The target was serine acetyltransferase from Bacillota.

Target sequence: MIRSKSDLKEYMYKDKIALHYAERIKRPGFKDDIWKFEILLRKNEYVTNCLKSNIFLPYKLYIKYRFHKMSLKLGFTIPLNSIDSGLSIAHYGLLTIGNCKIGKNCRIQEGVNIGSTSGDSKAATIGDNVFIGTGAKIIGNIKIADNVVIGAGSVVTKSILEEGVTYAGVPARKISNNDSKKFIDSRLVD

Starting nanobody, numbered sequentially along its chain: QVQLVESGGGLAQAGGSLRLSCAASGRIDSTYVMAWFRQPPGKEREFVAAGDRNMESTYYADSVKGRFTISRDNAKNTVYLQMNSLKPEDTAVYYCAASDVVFRVSGSGVDYWGQGTQVTVSS

Folding the sequences together gives this model.
Amino acid sequence: MIRSKSDLKEYMYKDKIALHYAERIKRPGFKDDIWKFEILLRKNEYVTNCLKSNIFLPYKLYIKYRFHKMSLKLGFTIPLNSIDSGLSIAHYGLLTIGNCKIGKNCRIQEGVNIGSTSGDSKAATIGDNVFIGTGAKIIGNIKIADNVVIGAGSVVTKSILEEGVTYAGVPARKISNNDSKKFIDSRLVD
Amino acid sequence: QVQLVESGGGLAQAGGSLRLSCAASGRIDSTYVMAWFRQPPGKEREFVAAGDRNMESTYYADSVKGRFTISRDNAKNTVYLQMNSLKPEDTAVYYCAASDVVFRVSGSGVDYWGQGTQVTVSS
């Protein structure tokens, strides 16, 4: 969670690296809409969490407005304070994330839905270095361990408590012992 | 204030069975991943077994797979570890653990630990 200006800078830097930008590139260019969105996500978290005085209200409303417009443009529904640093959204397109917690260095493809079930306010709690393939559905207040790969089009309705494995299918089940390392920028993996 | 209370430890002979119980306080609701860890004499604490809120997903350390079974009684808010085919290597202090965050076999991010119960397996 972003709790300071220093955290904001760290999150924005980690997200940039997760999106595979070279360190010398200082800001998004014309075509870097995903990177622009992730910057707005972190700034919205910062102004929400850290800027409490009413003197900041015009700036906070400006950031929230820009975040809202970019979210609509790209098709993203992403709550604040849900996703740790090193977020990599691979492509624009419908992406819907509910009341969840997602760890560091998550790579998420388009068409993914992470939602709760009826009668439960929470969606999934997802660990570090998880890859979520295109069109995957992660449903319920379930736990997903670190370094897991979720295959394209999979429907995950049960917790994955084993670290560093690949799940796929409808319903999803373990298909290999392959971890997510190849999907994470090597500069983030320590 | 104690949140997890283990019981059912003691002495067993090799090949025997024990059932450990872990009573959870109401603060630890059904959404927690419940787990068992153990600390053998002179060794670091190690993972034994974990289960999600419904025990629909379970995961076991290789050393206990097929011999130990984690289960839950939601009405009593109690987690069990059924330990069959006990070996002297199973001698340890057994700890109950609860995590509302992502479960890790390292024990990192565990929210609540029990005080532990001694299990001793003689040859």

All structures and outcomes described here were computed predictions; none was measured.

## Candidate 1

The starting nanobody, the first template, received Glu56Gln in CDR2 and Val102Met and Val105His in CDR3. Glu56 had grazed target Lys158, Val102 had rested on Thr125, Ile126 and Gly127, and Val105 had made a backbone hydrogen bond to Glu163. The mutations were predicted to reduce binding. Gln56 still grazed Lys158, and His105 kept the backbone bond while adding one to the Leu161 backbone. Met102, however, lay against Lys143, Ile144, Ala145 and Leu161, and leaving valine's patch may have outweighed the gain.

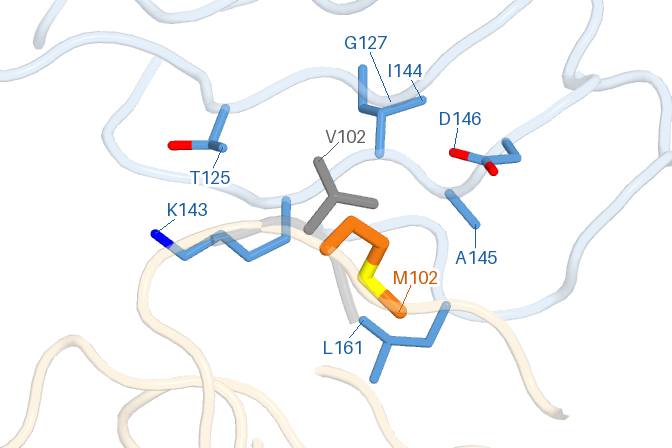
Val102Met near target Thr125, Gly127, Lys143 and Leu161, with the old side chain gray, the new one orange and target residues blue. Here and below, any dashes link polar atoms that lie close in one sampled model; the text counts only contacts that most of the models share.

## Candidate 2

Asp100Glu and Val102Gly altered CDR3, where Asp100 had formed a salt bridge with target Lys122 and a backbone hydrogen bond to Lys143, and Val102 had covered Thr125 to Gly127. The predicted hold was far looser. The pose shifted: Glu100 paired with target Lys101, Gly102 made only glancing contact, and binder Arg104 lost its salt bridges to Asp128 and Asp146. New hydrogen bonds from binder Thr31, Tyr59 and Phe103 apparently could not compensate.

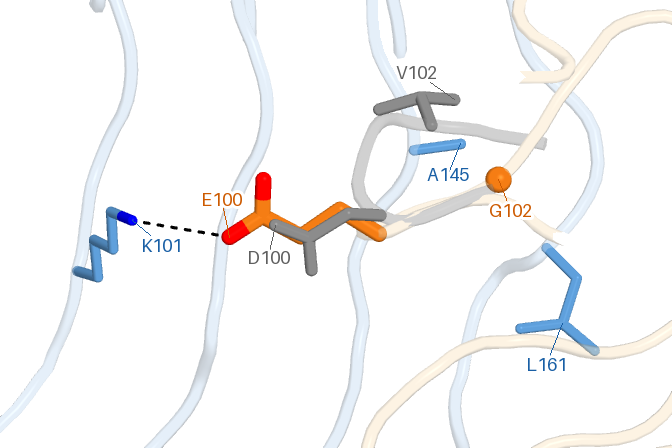
Val102Gly and Asp100Glu near target Lys101, Ala145 and Leu161, with the template laid onto the candidate's pose.

## Candidate 3

Ala50Leu and Arg53Phe in CDR2 accompanied Val102Ile. Ala50 had brushed target Leu161, Arg53 had paired with Asp120, and Val102 had sat on Thr125 to Gly127. Predicted affinity trailed far behind the template's, and no reliable pose emerged. Phenylalanine could not replace the charge pair, although added bulk at the other positions may also have mattered.

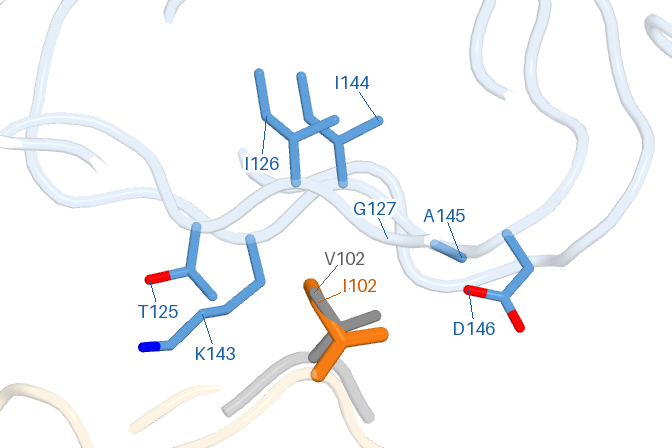
Val102Ile beside target Thr125 to Gly127 and Lys143 to Asp146.

## Candidate 4

Gly51Thr and Thr58Trp enlarged CDR2 residues that had only skimmed target Leu161. The candidate was expected to bind much more loosely. Both new residues still skimmed Leu161, so the contacts did not explain the result.

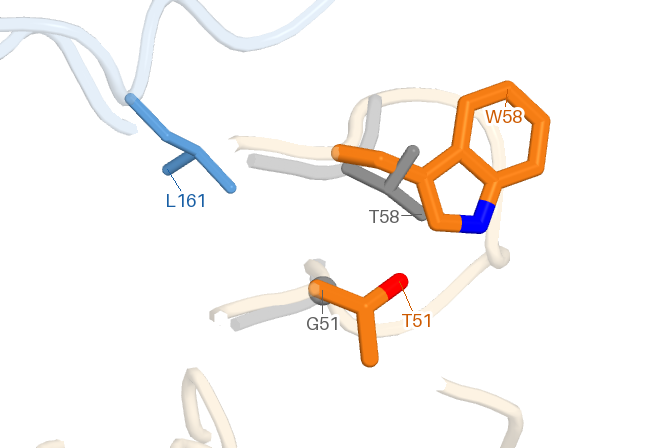
Gly51Thr and Thr58Trp near target Leu161.

## Candidate 5

Tyr59Ser in CDR2 was combined with Arg104Glu in CDR3. Tyr59 had lain against target Leu161 and Glu162, and Arg104 had bridged Asp128 and Asp146. The binder was predicted to hold on far more loosely than the template, and its placement became uncertain. Glutamate would probably be repelled by the aspartates, while serine offered little of the ring's packing surface.

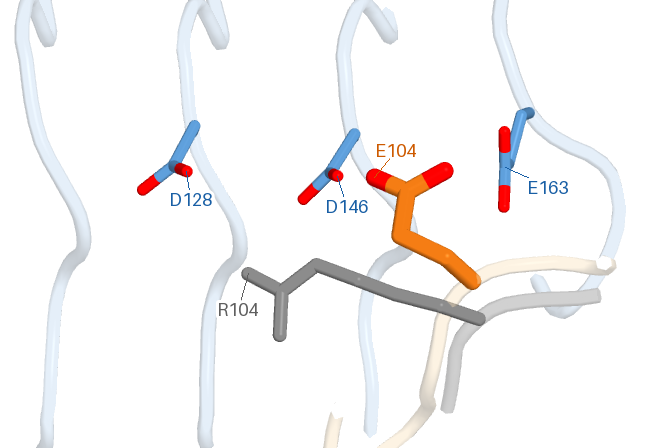
Arg104Glu near target Asp128, Asp146 and Glu163, with the candidate laid onto the template's pose.

## Candidate 6

This candidate carried Arg53Ser, Ser57Ala and Arg104Leu. The arginines had paired with target aspartates, Arg53 with Asp120 and Arg104 with Asp128 and Asp146. Ser57, in CDR2, had hydrogen-bonded to the Ser159 backbone and nestled against Ser159 and Leu161. In the prediction, the mutations seemed to hurt binding severely, leaving no dependable pose. Each removed a polar group that had a partner, so the blame could not be divided.

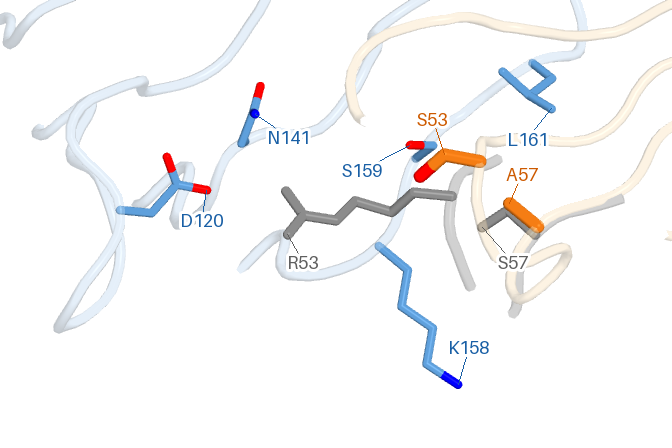
Ser57Ala and Arg53Ser near target Asp120, Ser159 and Leu161.

## Candidate 7

Val102Gly and Phe103Gly stripped neighbouring CDR3 side chains. Val102 had covered target Thr125 to Gly127, whereas Phe103 had only brushed Ala145 and Glu163. The computed effect was reduced binding. Both glycines made only faint contact. Binder Thr31 and Tyr59 gained hydrogen bonds, but Tyr59 left Leu161. Lost packing and a more flexible loop were plausible causes.

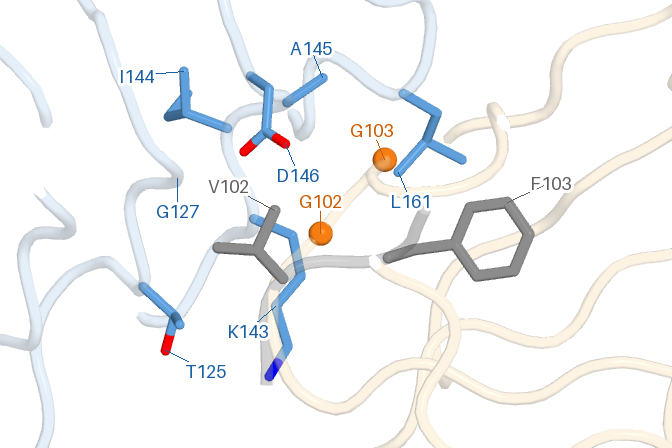
Val102Gly and Phe103Gly near target Thr125, Gly127, Ala145 and Leu161.

## Candidate 8

Val33Ala in CDR1 joined Asp100Pro and Val102Ser. Val33 had leaned on target Lys143, Asp100 had bonded to Lys122 and Lys143, and Val102 had rested on Thr125 to Gly127. The modelled grip was far looser, with no trustworthy pose. Replacing the valines removed nonpolar surface, and proline, rigid and lacking an amide hydrogen, may have disturbed the backbone bond to Lys143.

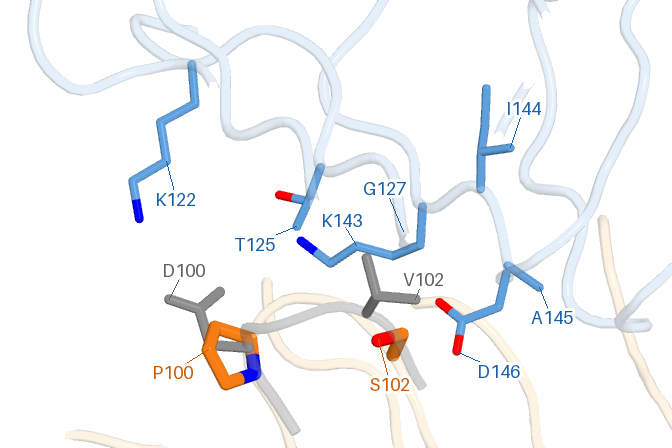
Val102Ser and Asp100Pro near target Lys122, Thr125 and Lys143, with the candidate laid onto the template's pose.

## Candidate 9

Ser57Gly, Thr58Asp and Arg104Phe came together. Ser57 had bonded to the target Ser159 backbone, Thr58 had grazed Leu161, and Arg104 had engaged Asp128 and Asp146. Computed affinity fell far short of the template's, and the complex could not be modelled with confidence. An uncharged ring was probably a poor partner for the aspartates, though the CDR2 mutations may have contributed.

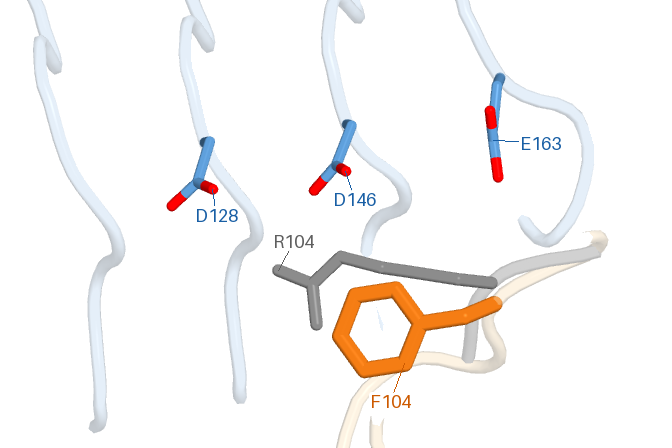
Arg104Phe near target Asp128, Asp146 and Glu163, with the candidate laid onto the template's pose.

## Candidate 10

Ser57Gln, Tyr59Lys and Asp100Arg replaced residues that had met target Ser159 and Leu161, Leu161 and Glu162, and Lys122 and Lys143, respectively. Much looser binding was predicted, and the pose was unresolved. Arg100 would have brought positive charge toward target lysines, and Lys59 lacked tyrosine's flat packing face.

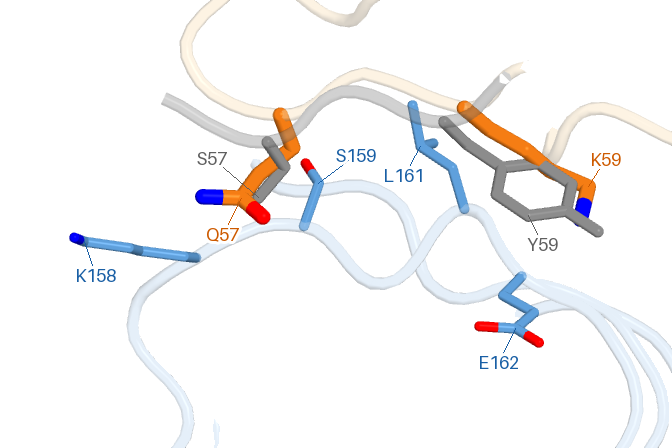
Ser57Gln and Tyr59Lys near target Lys158, Ser159, Leu161 and Glu162.

## Candidate 11

Thr58Ile changed a light contact with target Leu161, and Arg104Gly replaced the partner of Asp128 and Asp146. The binder was expected to hold on more loosely than the template. Ile58 remained peripheral, and Gly104 merely brushed Glu163. Binder Val102 slid toward Lys143 and Ile144 as Val101 took over Thr125, suggesting that the arginine's salt bridges had also helped position CDR3.

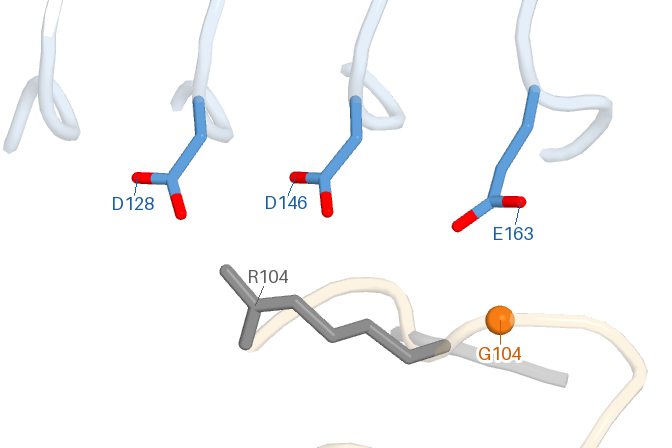
Arg104Gly near target Asp128, Asp146 and Glu163.

## Candidate 12

Thr31Asn in CDR1 was paired with Val105Thr in CDR3. Thr31 had lightly touched target Asn141 and Lys143, and Val105 had bonded through its backbone to Glu163. The mutations seemed to help predicted binding, and this candidate became the template. Asn31 gained a backbone hydrogen bond to Lys143, while Thr105 kept the Glu163 bond and placed a hydroxyl near that acidic residue. Either mutation could have been responsible.

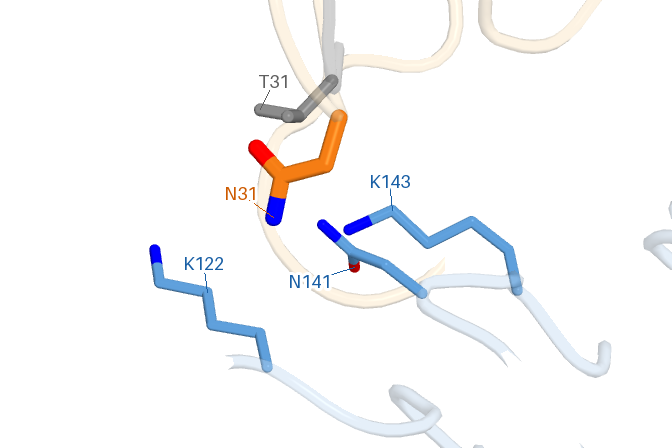
Thr31Asn near target Lys122, Asn141 and Lys143.

## Candidate 13

The new template received Asp100Ser, Phe103Ile and Ser108Arg, all in CDR3. Here Asp100 had retained only its backbone bond to target Lys143, Phe103 had grazed Ala145, Leu161 and Glu163, and Ser108 had no steady partner. The mutations were predicted to enhance binding, and all were carried forward in the next template.

Ser100 kept the backbone bond, Ile103 grazed Leu161, and Arg108 made no lasting contact. The gains lay elsewhere: binder Asp29 paired with Lys122, Thr105 added a hydrogen bond to Glu163, and Val101 settled on Thr125 as Val102 left Thr125 and Ile126. The loops may have seated better, but no single mutation could be credited.

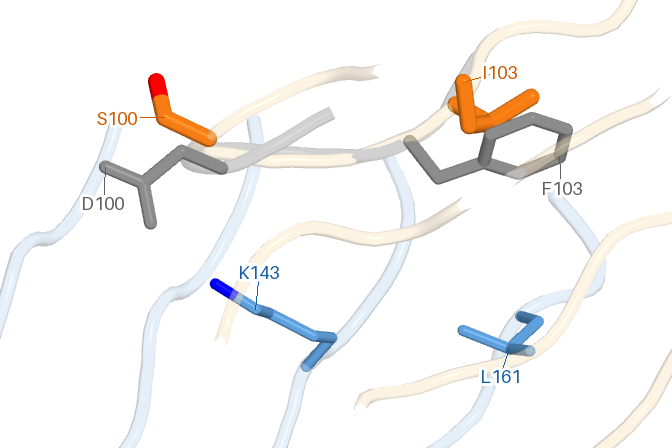
Asp100Ser and Phe103Ile near target Lys143 and Leu161.

## Candidate 14

Val102Ser, Arg104Leu and Arg108Ser followed. Val102 had rested on target Gly127 and Ala145, Arg104 had bridged Asp128 and Asp146, and Arg108 had no regular contact. The predicted hold was far looser. Ser102 only brushed Ala145, and Ser108 had no partner. Leu104 lay against Asp146 and Glu163, but nonpolar contact was probably a poor substitute for charge pairing.

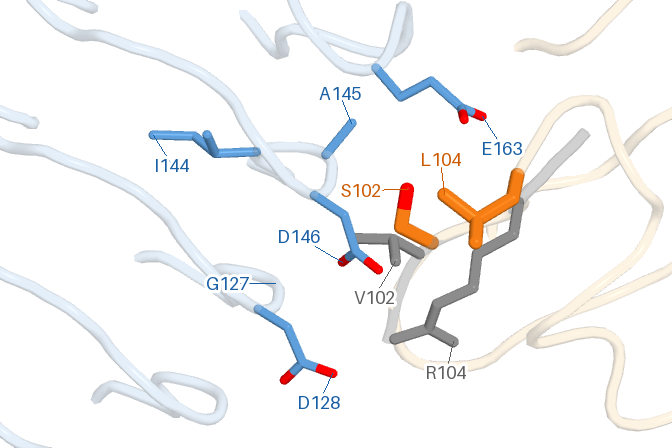
Arg104Leu and Val102Ser near target Gly127, Asp128, Ala145 and Asp146.

## Candidate 15

Asp29Ser, Ser57Asn and Val101Thr altered each CDR in turn. Asp29 had paired with target Lys122, Ser57 had bonded to the Ser159 backbone and touched Leu161, and Val101 had sat on Thr125. Predicted affinity roughly equalled that of the template, which was retained. Ser29 lost the salt bridge, Asn57 kept only packing on Ser159, and Thr101, shaped like valine, stayed on Thr125. The lost bonds thus appeared dispensable in this combination.

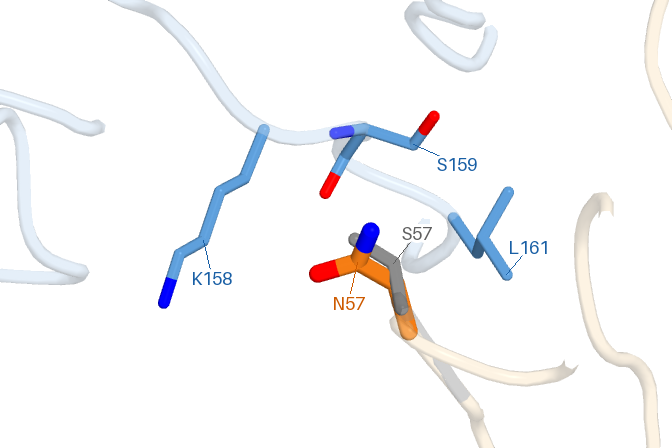
Ser57Asn near target Lys158, Ser159 and Leu161.

## Candidate 16

Ser57Ile, Ile103Met and Arg104Ile were introduced together. Ser57 had bonded to target Ser159, Ile103 had skimmed Leu161, and Arg104 had held Asp128 and Asp146. The candidate was expected to bind far more loosely. Ile57 spread over Lys158, Ser159 and Leu161, Met103 reached Asp146, and binder Glu56 paired with Lys158. Yet Ile104 only grazed Glu163, and Thr105 lost its backbone bond there. Losing the arginine's salt bridges was the likeliest cause.

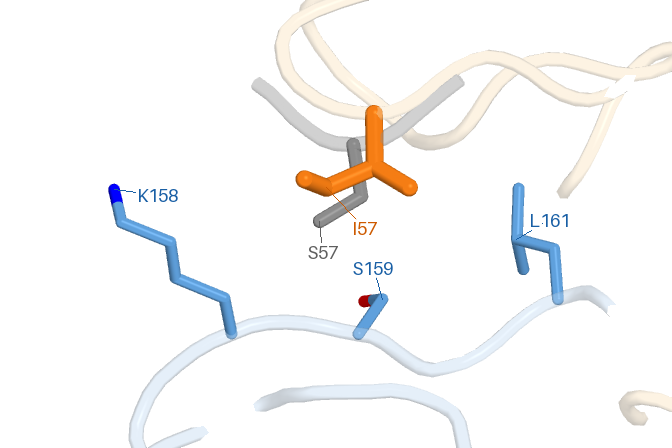
Ser57Ile near target Lys158, Ser159 and Leu161.

## Candidate 17

Val33Glu and Tyr59His replaced the CDR1 residue against target Lys143 and the CDR2 ring against Leu161 and Glu162. The binder was predicted to hold on far more loosely than the template. Both new residues kept those neighbours, but Glu33 formed no salt bridge with Lys143, and binder Asn31 lost a hydrogen bond the template had made to Asn141. More polar side chains may have suited these packing sites poorly.

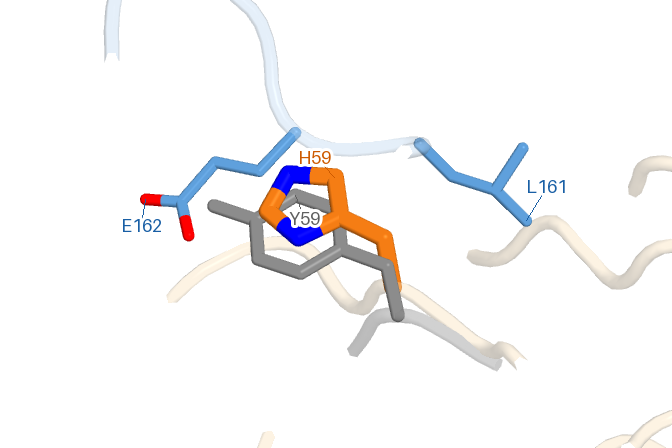
Tyr59His beside target Leu161 and Glu162.

## The resulting binder

Candidate 13 was the best overall, carrying Thr31Asn, Asp100Ser, Phe103Ile, Val105Thr and Ser108Arg. It was predicted to bind far better than the starting nanobody, with a confidently modelled interface.

Final sequence: QVQLVESGGGLAQAGGSLRLSCAASGRIDSNYVMAWFRQPPGKEREFVAAGDRNMESTYYADSVKGRFTISRDNAKNTVYLQMNSLKPEDTAVYYCAASSVVIRTSGRGVDYWGQGTQVTVSS

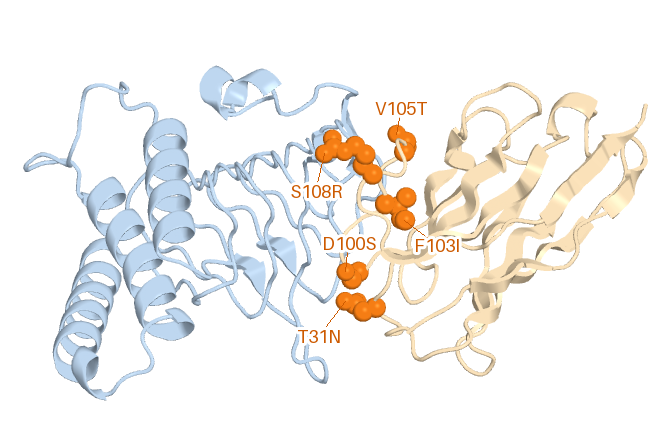
The whole final complex, with the target pale blue, the binder pale orange and side chains that differ from the start as orange spheres.

The predictions favored arginine at binder position 104, facing target Asp128 and Asp146, and at 53, facing Asp120. Every candidate that replaced either fared worse, although always alongside other mutations. The same held for the packing residues: Val33 on Lys143, Tyr59 on Leu161 and Glu162, and Val102 on Gly127 and Ala145, where neither larger nor smaller side chains appeared in an improved design.

Around these, the predictions favored small polar residues: Asn31 bonding to Asn141 and Lys143, Ser100 preserving the backbone bond to Lys143, and Thr105 bonding to Glu163. Asp52, never varied, bonded to Ser159. Positions 29, 57 and 101 tolerated modest polar replacements. The changes to avoid, as far as these predictions showed, were acidic or uncharged residues in place of Arg104, loss of the charge at 53, glutamate, proline or arginine at 100, glycines at 102 and 103, and added bulk at 51 and 58 together.